# Nanobody design against a Sordariales peptidoglycan binding-like domain

The target is a peptidoglycan binding-like domain-containing protein from Sordariales.

Target sequence: MHLSTLILAPLLILAAAAQPDCTRADHYKPGSTAIYMPFRGNSIECELGIDNNNNGVKALQEQINLCYGRYLDAKLSVDGDFGPKTRTAVRVVQGRVGAQVDGRYGPETRGLMNWGVYFNGNPSDVVCKTLAKWRSS

Starting nanobody, numbered sequentially along the chain: QVQLQESGGGLVQAGGSLRLSCAASAAIFSTNSMGWYRQAPGKERAAAAAATAAGVTFAADSVKGRFTISRDNAKNTVYLQMNSLKPEDTAVYYCAAGAGFKRKVEYWGQGTQVTVSS

Predicted structure:
């Protein structure tokens, strides 16, 4: 019981904590609405941090502006470059949602943050929800 | 101070094309969704097409396949290419920009008239 459980638990924790870099963006669509999110391949299970430069970073920057822009000193330029300003904005999001404030977009931040859900394909018709609330609505 | 500047409206025959332009400051352009609303005579202003700063595009069902929105980062300008124009597309077209926690239009242009004759 103890040895087998402990071995499996540490392996599951290590697997859950290590995710590859996001490299692109796409619509995450398990229903009639969508969220534009960072992806690697066909998965949202990916991370972003300093020096990443890609369309996944653009999606993250846009989503932070959309749902957290009023908490920033200035909105992020949506340029796809994860630099110091983007790291600072991620830290602001993390502080507000109770995630670890490390400036890195990963599984905890993705799960706790709000995302802009697009209704009827209109960017003026957006609500901000966590993934959990969006899936249950 | 004018923050969004539309151009490119005018009179066109049905079936024709027009391209609208909307120039913005770099700050507005790089941080906001931008798009076009239109208001036909006697109607409420309604969204026609939009593009987010990250490049997600949307179009109303009435214009899908005919109107194409694009962004030019070098000129901080959004374009609306309008093809296969119909008399019901006659309206004042307003450039709009917005972002933030609650979705709303934060900036409006002055409007440009598009008239499609039958």
């Amino acid at each position: 019981m103890h040895l087998s459980t402990l071995i499996l638990a540490p392996l599951l924790i290590l697997a859950a904590a290590a995710q590859p870099d996001c490299t692109r963006a796409d619509h995450y669509k398990p229903g009639s609405t969508a969220i534009y999110m960072p992806f690697r391949g066909n998965s949202i299970e990916c991370e972003l941090g300093i020096d990443n430069n890609n369309n996944g970073v653009k999606a993250l920057q846009e989503q932070i502006n959309l749902c957290y822009g009023r908490y920033l000193d200035a909105k992020l330029s949506v340029d796809g470059d994860f630099g110091p300003k983007t790291r600072t904005a991620v830290r602001v999001v993390q502080g507000r949602v109770g995630a670890q404030v490390d400036g890195r977009y990963g599984p905890e931040t993705r799960g706790l943050m709000n995302w802009g859900v697009y209704f009827n394909g209109n960017p003026s018709d957006v609500v901000c929800k966590t993934l959990a609330k969006w899936r249950s609505s | 101070q004018v923050q969004l500047q539309e151009s490119g409206g005018g009179l066109v025959q049905a079936g024709g094309s027009l391209r609208l332009s909307c120039a913005a400051s770099a700050a507005i352009f790089s941080t906001n969704s931008m798009g076009w609303y239109r208001q036909a005579p006697g109607k409420e202003r309604a969204a026609a097409a939009a593009a987010t700063a990250a490049g997600v595009t949307f179009a109303a069902d009435s214009v899908k396949g005919r109107f194409t929105i694009s962004r030019d980062n070098a000129k901080n300008t959004v374009y609306l290419q309008m093809n296969s124009l119909k008399p019901e597309d006659t309206a004042v077209y307003y450039c709009a920009a917005g972002a933030g926690f609650k979705r709303k239009v934060e900036y409006w242009g002055q409007g440009t008239q598009v008239t499609v004759s039958s």

All structures and effects on binding described here are computational predictions, not measurements.

## CDR3 and the central CDR2 contacts

Trial 1 places K104D in CDR3 of the starting nanobody, which serves as the reference. In this variant, predicted recognition of the target is far poorer. K104 has no persistent contact with the target, and the variant yields no reliable binding pose, so lost contacts cannot explain the result. The charge reversal may act indirectly, through the shape or electrostatics of the loop.

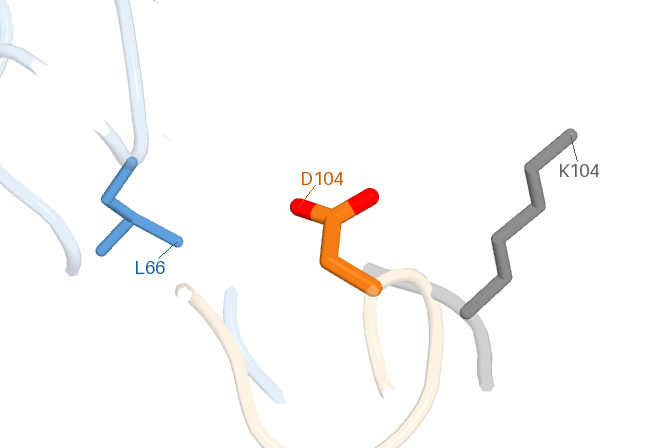
K104D near target L66, with the old side chain in gray, the new one in orange and target residues in blue. Here and below, any dashes link polar atoms that lie close in one sampled model; the text counts only contacts that most of the models share.

Trial 2 introduces F58P in CDR2. Next to the reference, this variant is predicted to bind much worse. The phenylalanine lies against target Y118, G121, N122 and P123, whereas the proline variant cannot be placed with confidence. Proline removes the aromatic surface and also restricts the backbone, and either could be responsible.

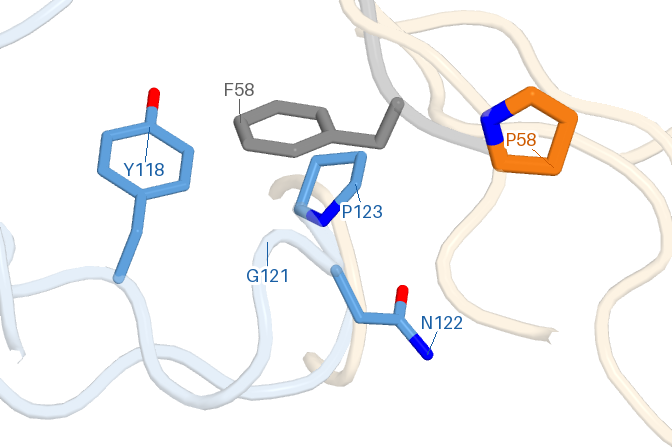
F58P overlaid on the earlier pose, with target Y118, G121, N122 and P123.

Trial 3 makes the CDR2 substitution A54Y. Relative to the reference, it is expected to bind far worse. A54 nestles against target Y36, K58 and E62, and its backbone hydrogen-bonds to E62. No convincing complex emerges with tyrosine, which suggests that a site suited to a methyl group has too little room for a ring.

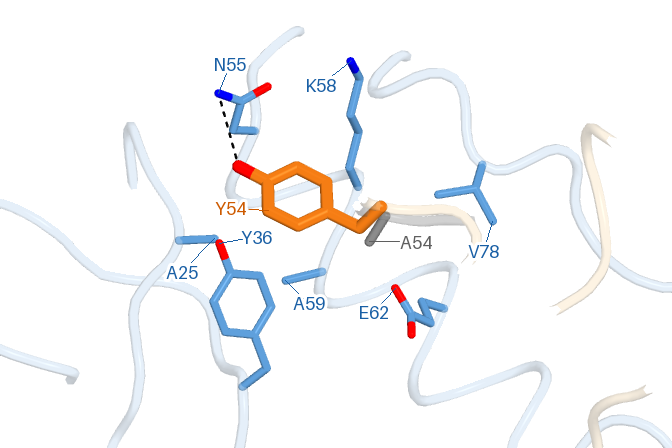
A54Y among target residues including Y36, K58, E62 and V78.

Trial 4 tests E106W in CDR3. According to the prediction, this variant binds much more weakly than the reference. E106 forms a salt bridge with target K75, and with tryptophan the pose becomes uncertain. A bulky neutral side chain cannot supply the opposite charge, so the lost pairing is a plausible cause.

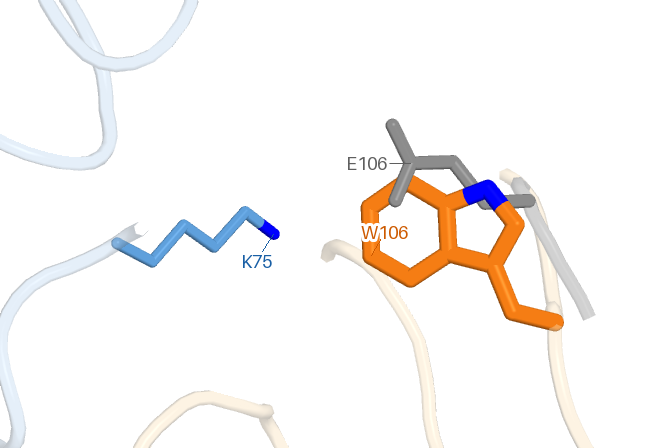
E106W beside target K75.

Trial 5 puts A53K into CDR2. Following this substitution, predicted binding is sharply reduced. A53 rests against target V78 and makes a backbone hydrogen bond to target E62, while the lysine variant has no dependable pose. Although an acidic residue is close, a long, charged side chain seems ill suited to this close fit against a valine.

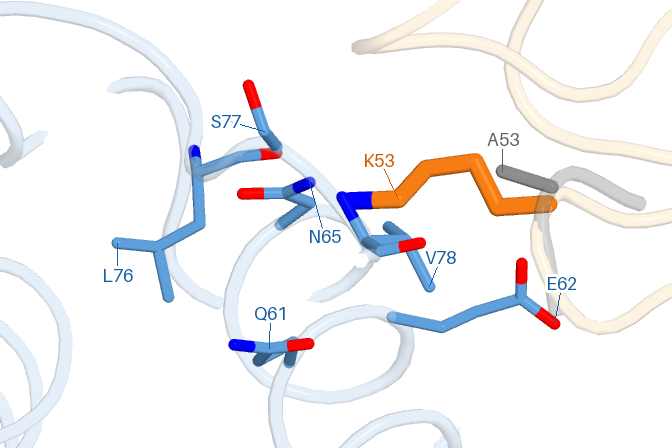
A53K overlaid on the earlier pose, with target residues including Q61, E62, N65 and V78.

## The CDR3 tip and the surface around target Y36

Trial 6 changes the CDR3 tip with F101M. In this variant, predicted recognition is about equal to that of the reference. F101 packs against target C67 and shares a backbone hydrogen bond with target L66. Methionine only grazes target S124, and binder F58 loses its contact with target G121. The phenylalanine's contacts thus appear dispensable, but the substitution gains nothing and is not kept.

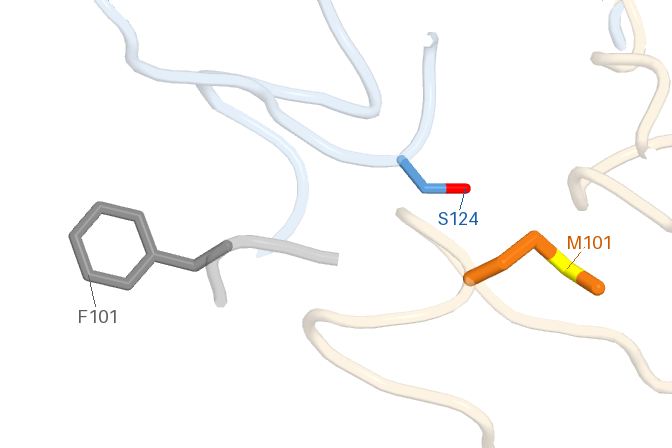
F101M near target S124, with the old binder overlaid on the new pose.

Trial 7 makes V56S in CDR2. Next to the reference, the variant is expected to bind much worse. V56 sits against the rings of target H27 and Y36, and the serine variant finds no well-defined placement. Serine is smaller and polar, so it probably leaves this aromatic surface without an adequate hydrophobic partner.

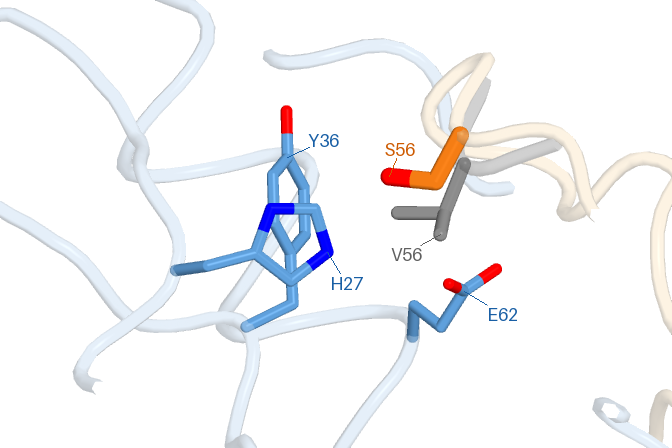
V56S overlaid on the earlier pose, with target H27, Y36 and E62.

Trial 8 introduces G100V in CDR3. Relative to the reference, its computed binding is far weaker. G100 merely brushes target N65 and L66, yet valine leaves the complex without a credible pose. Such light contacts do not account for the loss. Valine branches right beside the backbone and may prevent a loop conformation that glycine allows.

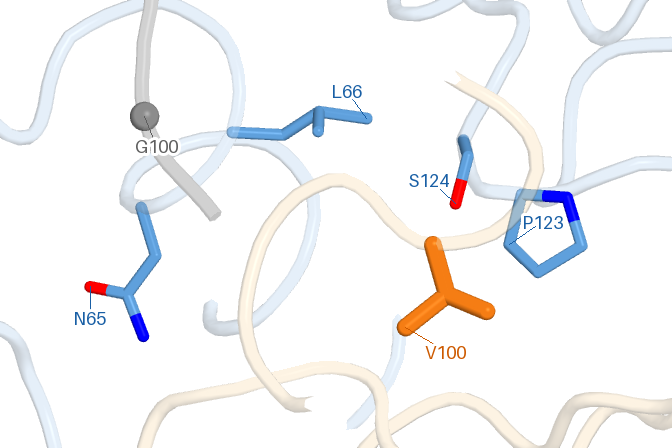
G100V overlaid on the earlier pose, with target N65, L66, P123 and S124.

Trial 9 tests G100E at the same position. According to the prediction, this variant binds about as well as the reference. Where glycine skims target N65 and L66, glutamate skims only L66, and binder F58 again loses target G121. Since the longer glutamate is tolerated, valine's problem is more likely its branching or hydrophobicity than its size. Glycine stays in the reference.

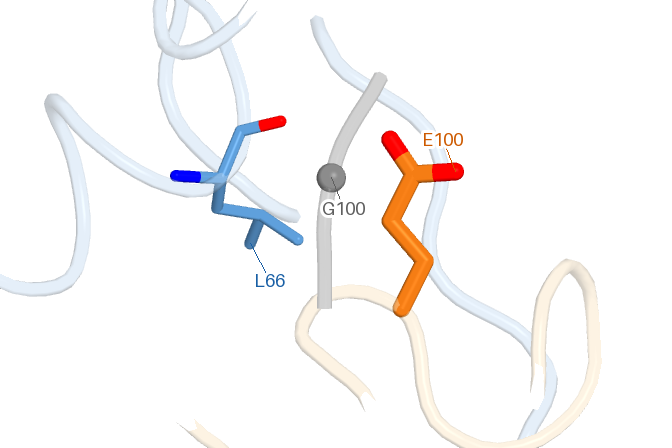
G100E near target L66, with the old binder overlaid on the new pose.

Trial 10 returns to CDR2 with T52F. Following this substitution, modelled binding is greatly reduced. T52 hydrogen-bonds to target E62 and packs against E62, Y118 and P123, whereas the phenylalanine variant gives no trustworthy complex. The ring has no hydroxyl to offer the carboxylate and probably crowds the site as well.

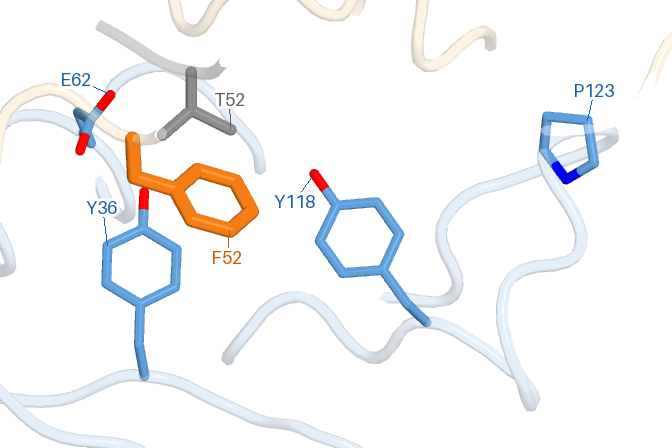
T52F with target Y36, E62, Y118 and P123.

Trial 11 places F101R in CDR3. In this variant, predicted recognition is improved over the reference. Phenylalanine's contacts with target L66 and C67 disappear, and arginine makes no consistent contact in their place, so the contacts do not explain the gain. Methionine gives no such benefit, which hints that arginine's charge or polarity matters. The F101R variant becomes the reference.

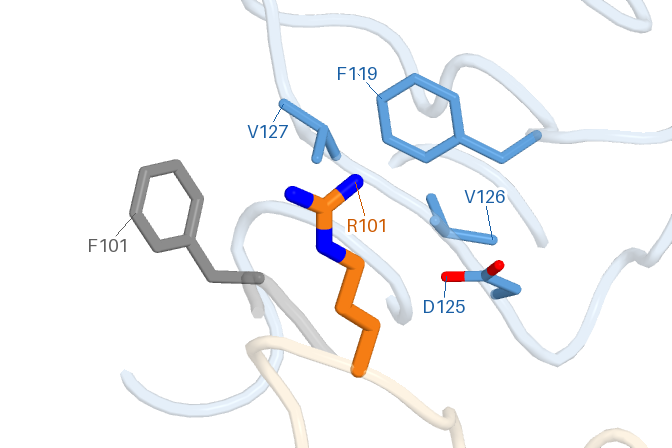
F101R with target F119, D125, V126 and V127, the old binder overlaid on the new pose.

## CDR1 and CDR2 along target E62, V78 and G121

Trial 12 repeats F58P, now alongside R101. Next to the new reference, the variant is predicted to bind much worse. In this reference F58 packs only against target G121, yet proline again leaves the pose unresolved. So large a loss from so modest a contact suggests that disturbing the nanobody's backbone is part of the cost.

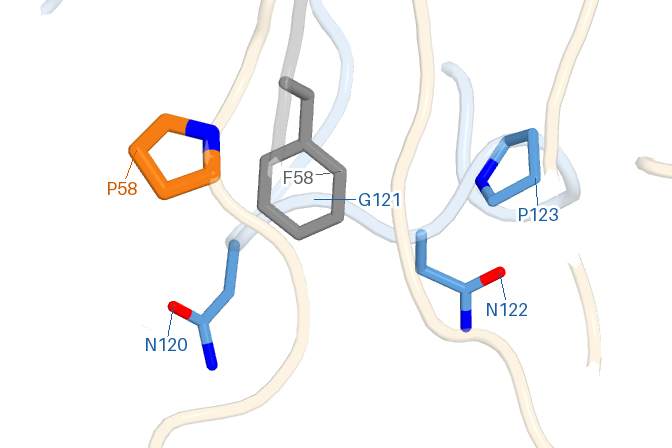
F58P with target N120, G121, N122 and P123.

Trial 13 makes T31L in CDR1. Relative to the reference, it is predicted to bind worse. T31 packs against target K75 and makes a backbone hydrogen bond to target N65. Leucine keeps the packing but loses that bond, and binder S30 loses its backbone hydrogen bond with target V78. The larger side chain may shift CDR1 enough to spoil this main-chain pairing.

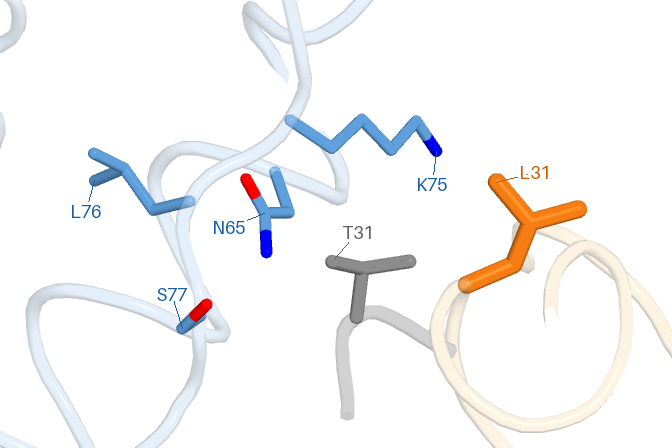
T31L with target N65, K75, L76 and S77.

Trial 14 introduces A53R in CDR2. According to the prediction, this variant binds far worse than the reference. Alanine's packing on target V78 and backbone bond to target E62 give way to an uncertain pose. Arginine behaves like lysine here, strengthening the inference that the site does not accommodate long, positively charged side chains.

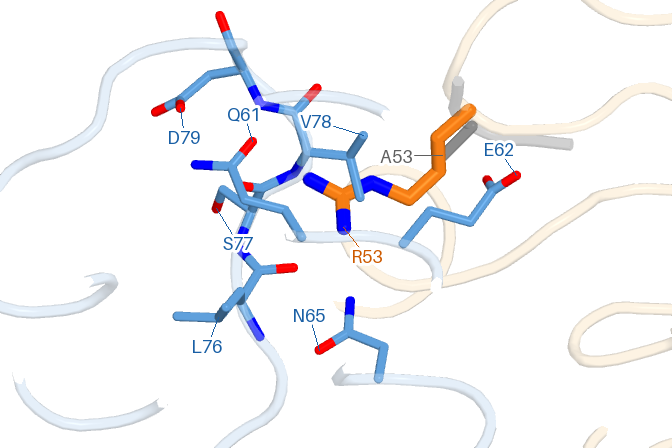
A53R overlaid on the earlier pose, with target residues including E62, N65, V78 and D79.

Trial 15 tests A54D next door. Following this substitution, predicted binding drops steeply. Alanine fits against target Y36, K58 and E62, with its backbone bonded to E62, but the aspartate variant has no reliable placement. Repulsion from E62 may contribute, although the similar result with neutral tyrosine points to limited space as a shared cause.

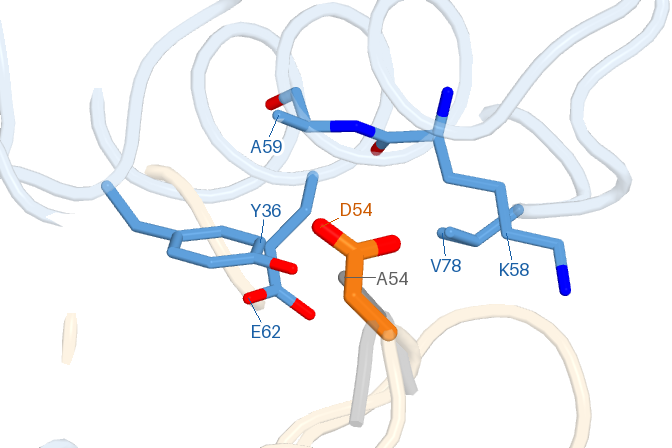
A54D overlaid on the earlier pose, with target Y36, K58, A59, E62 and V78.

Trial 16 places A53P in CDR2. In this variant, predicted recognition is improved over the reference. Proline keeps alanine's packing against target V78 but, lacking an amide hydrogen, gives up the backbone bond to target E62. Elsewhere, binder S33 gains a hydrogen bond to target S124, binder V56 packs against target P123, and binder A99 against target S124. Compact and nonpolar, proline may fit where lysine and arginine do not, while holding CDR2 in a favorable shape. The substitution is kept.

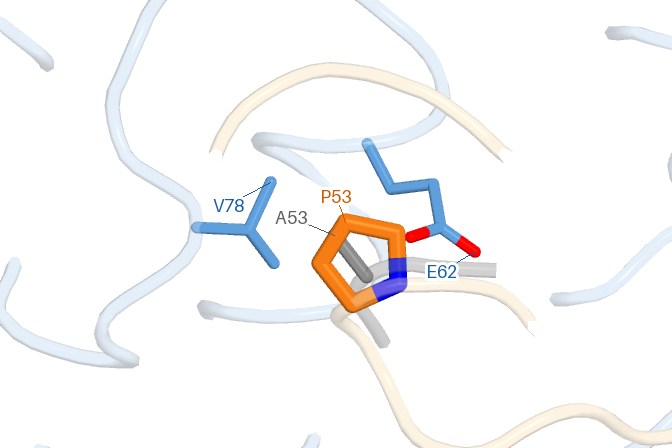
A53P with target E62 and V78.

## The complete interface

The best design carries F101R and A53P. It is predicted to bind far better than the starting nanobody, and its interface is modelled with confidence.

Final sequence: QVQLQESGGGLVQAGGSLRLSCAASAAIFSTNSMGWYRQAPGKERAAAAAATPAGVTFAADSVKGRFTISRDNAKNTVYLQMNSLKPEDTAVYYCAAGAGRKRKVEYWGQGTQVTVSS

In this complex, binder R101 has well-defined partners, unlike in trial 11. It packs against target F119, D125, V126 and V127, forms a salt bridge with D125 and shares a backbone hydrogen bond with V126. The backbones of binder G100 and K102 bond to target S124 and D125, respectively. These contacts offer a possible reason for arginine's advantage, but they describe the design with both substitutions present.

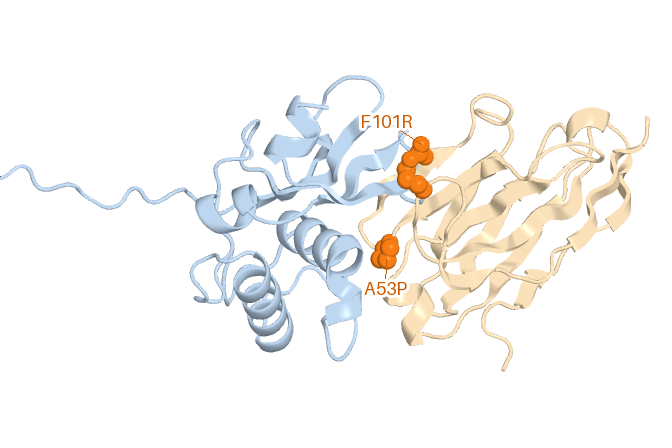
The final complex, with the target in pale blue, the binder in pale orange and the substituted side chains as orange spheres.

## What the target wants from a binder

The predictions favor a compact CDR2 against the target helix bearing K58 and E62. Binder position 52 suits a small hydrogen-bonding residue such as threonine, facing target E62. Position 53 prefers proline to alanine against target V78, and position 54 suits alanine. Hydrophobic V56 covers target H27 and Y36, while F58 lies along the target loop from G121 to P123. In this region, the predictions argue against an aromatic ring at 52 or 54, lysine or arginine at 53, aspartate at 54, serine at 56 and proline at 58.

In CDR3, they favor arginine at 101, near target D125, and glutamate at 106, paired with target K75. Glycine or glutamate is acceptable at 100, but valine is best avoided. K104 is worth retaining over aspartate even without a direct contact. In CDR1, threonine is preferred to leucine at 31, apparently preserving the backbone bond between binder S30 and target V78. Most positions were tried with only one replacement, so these predicted preferences leave room for conservative alternatives.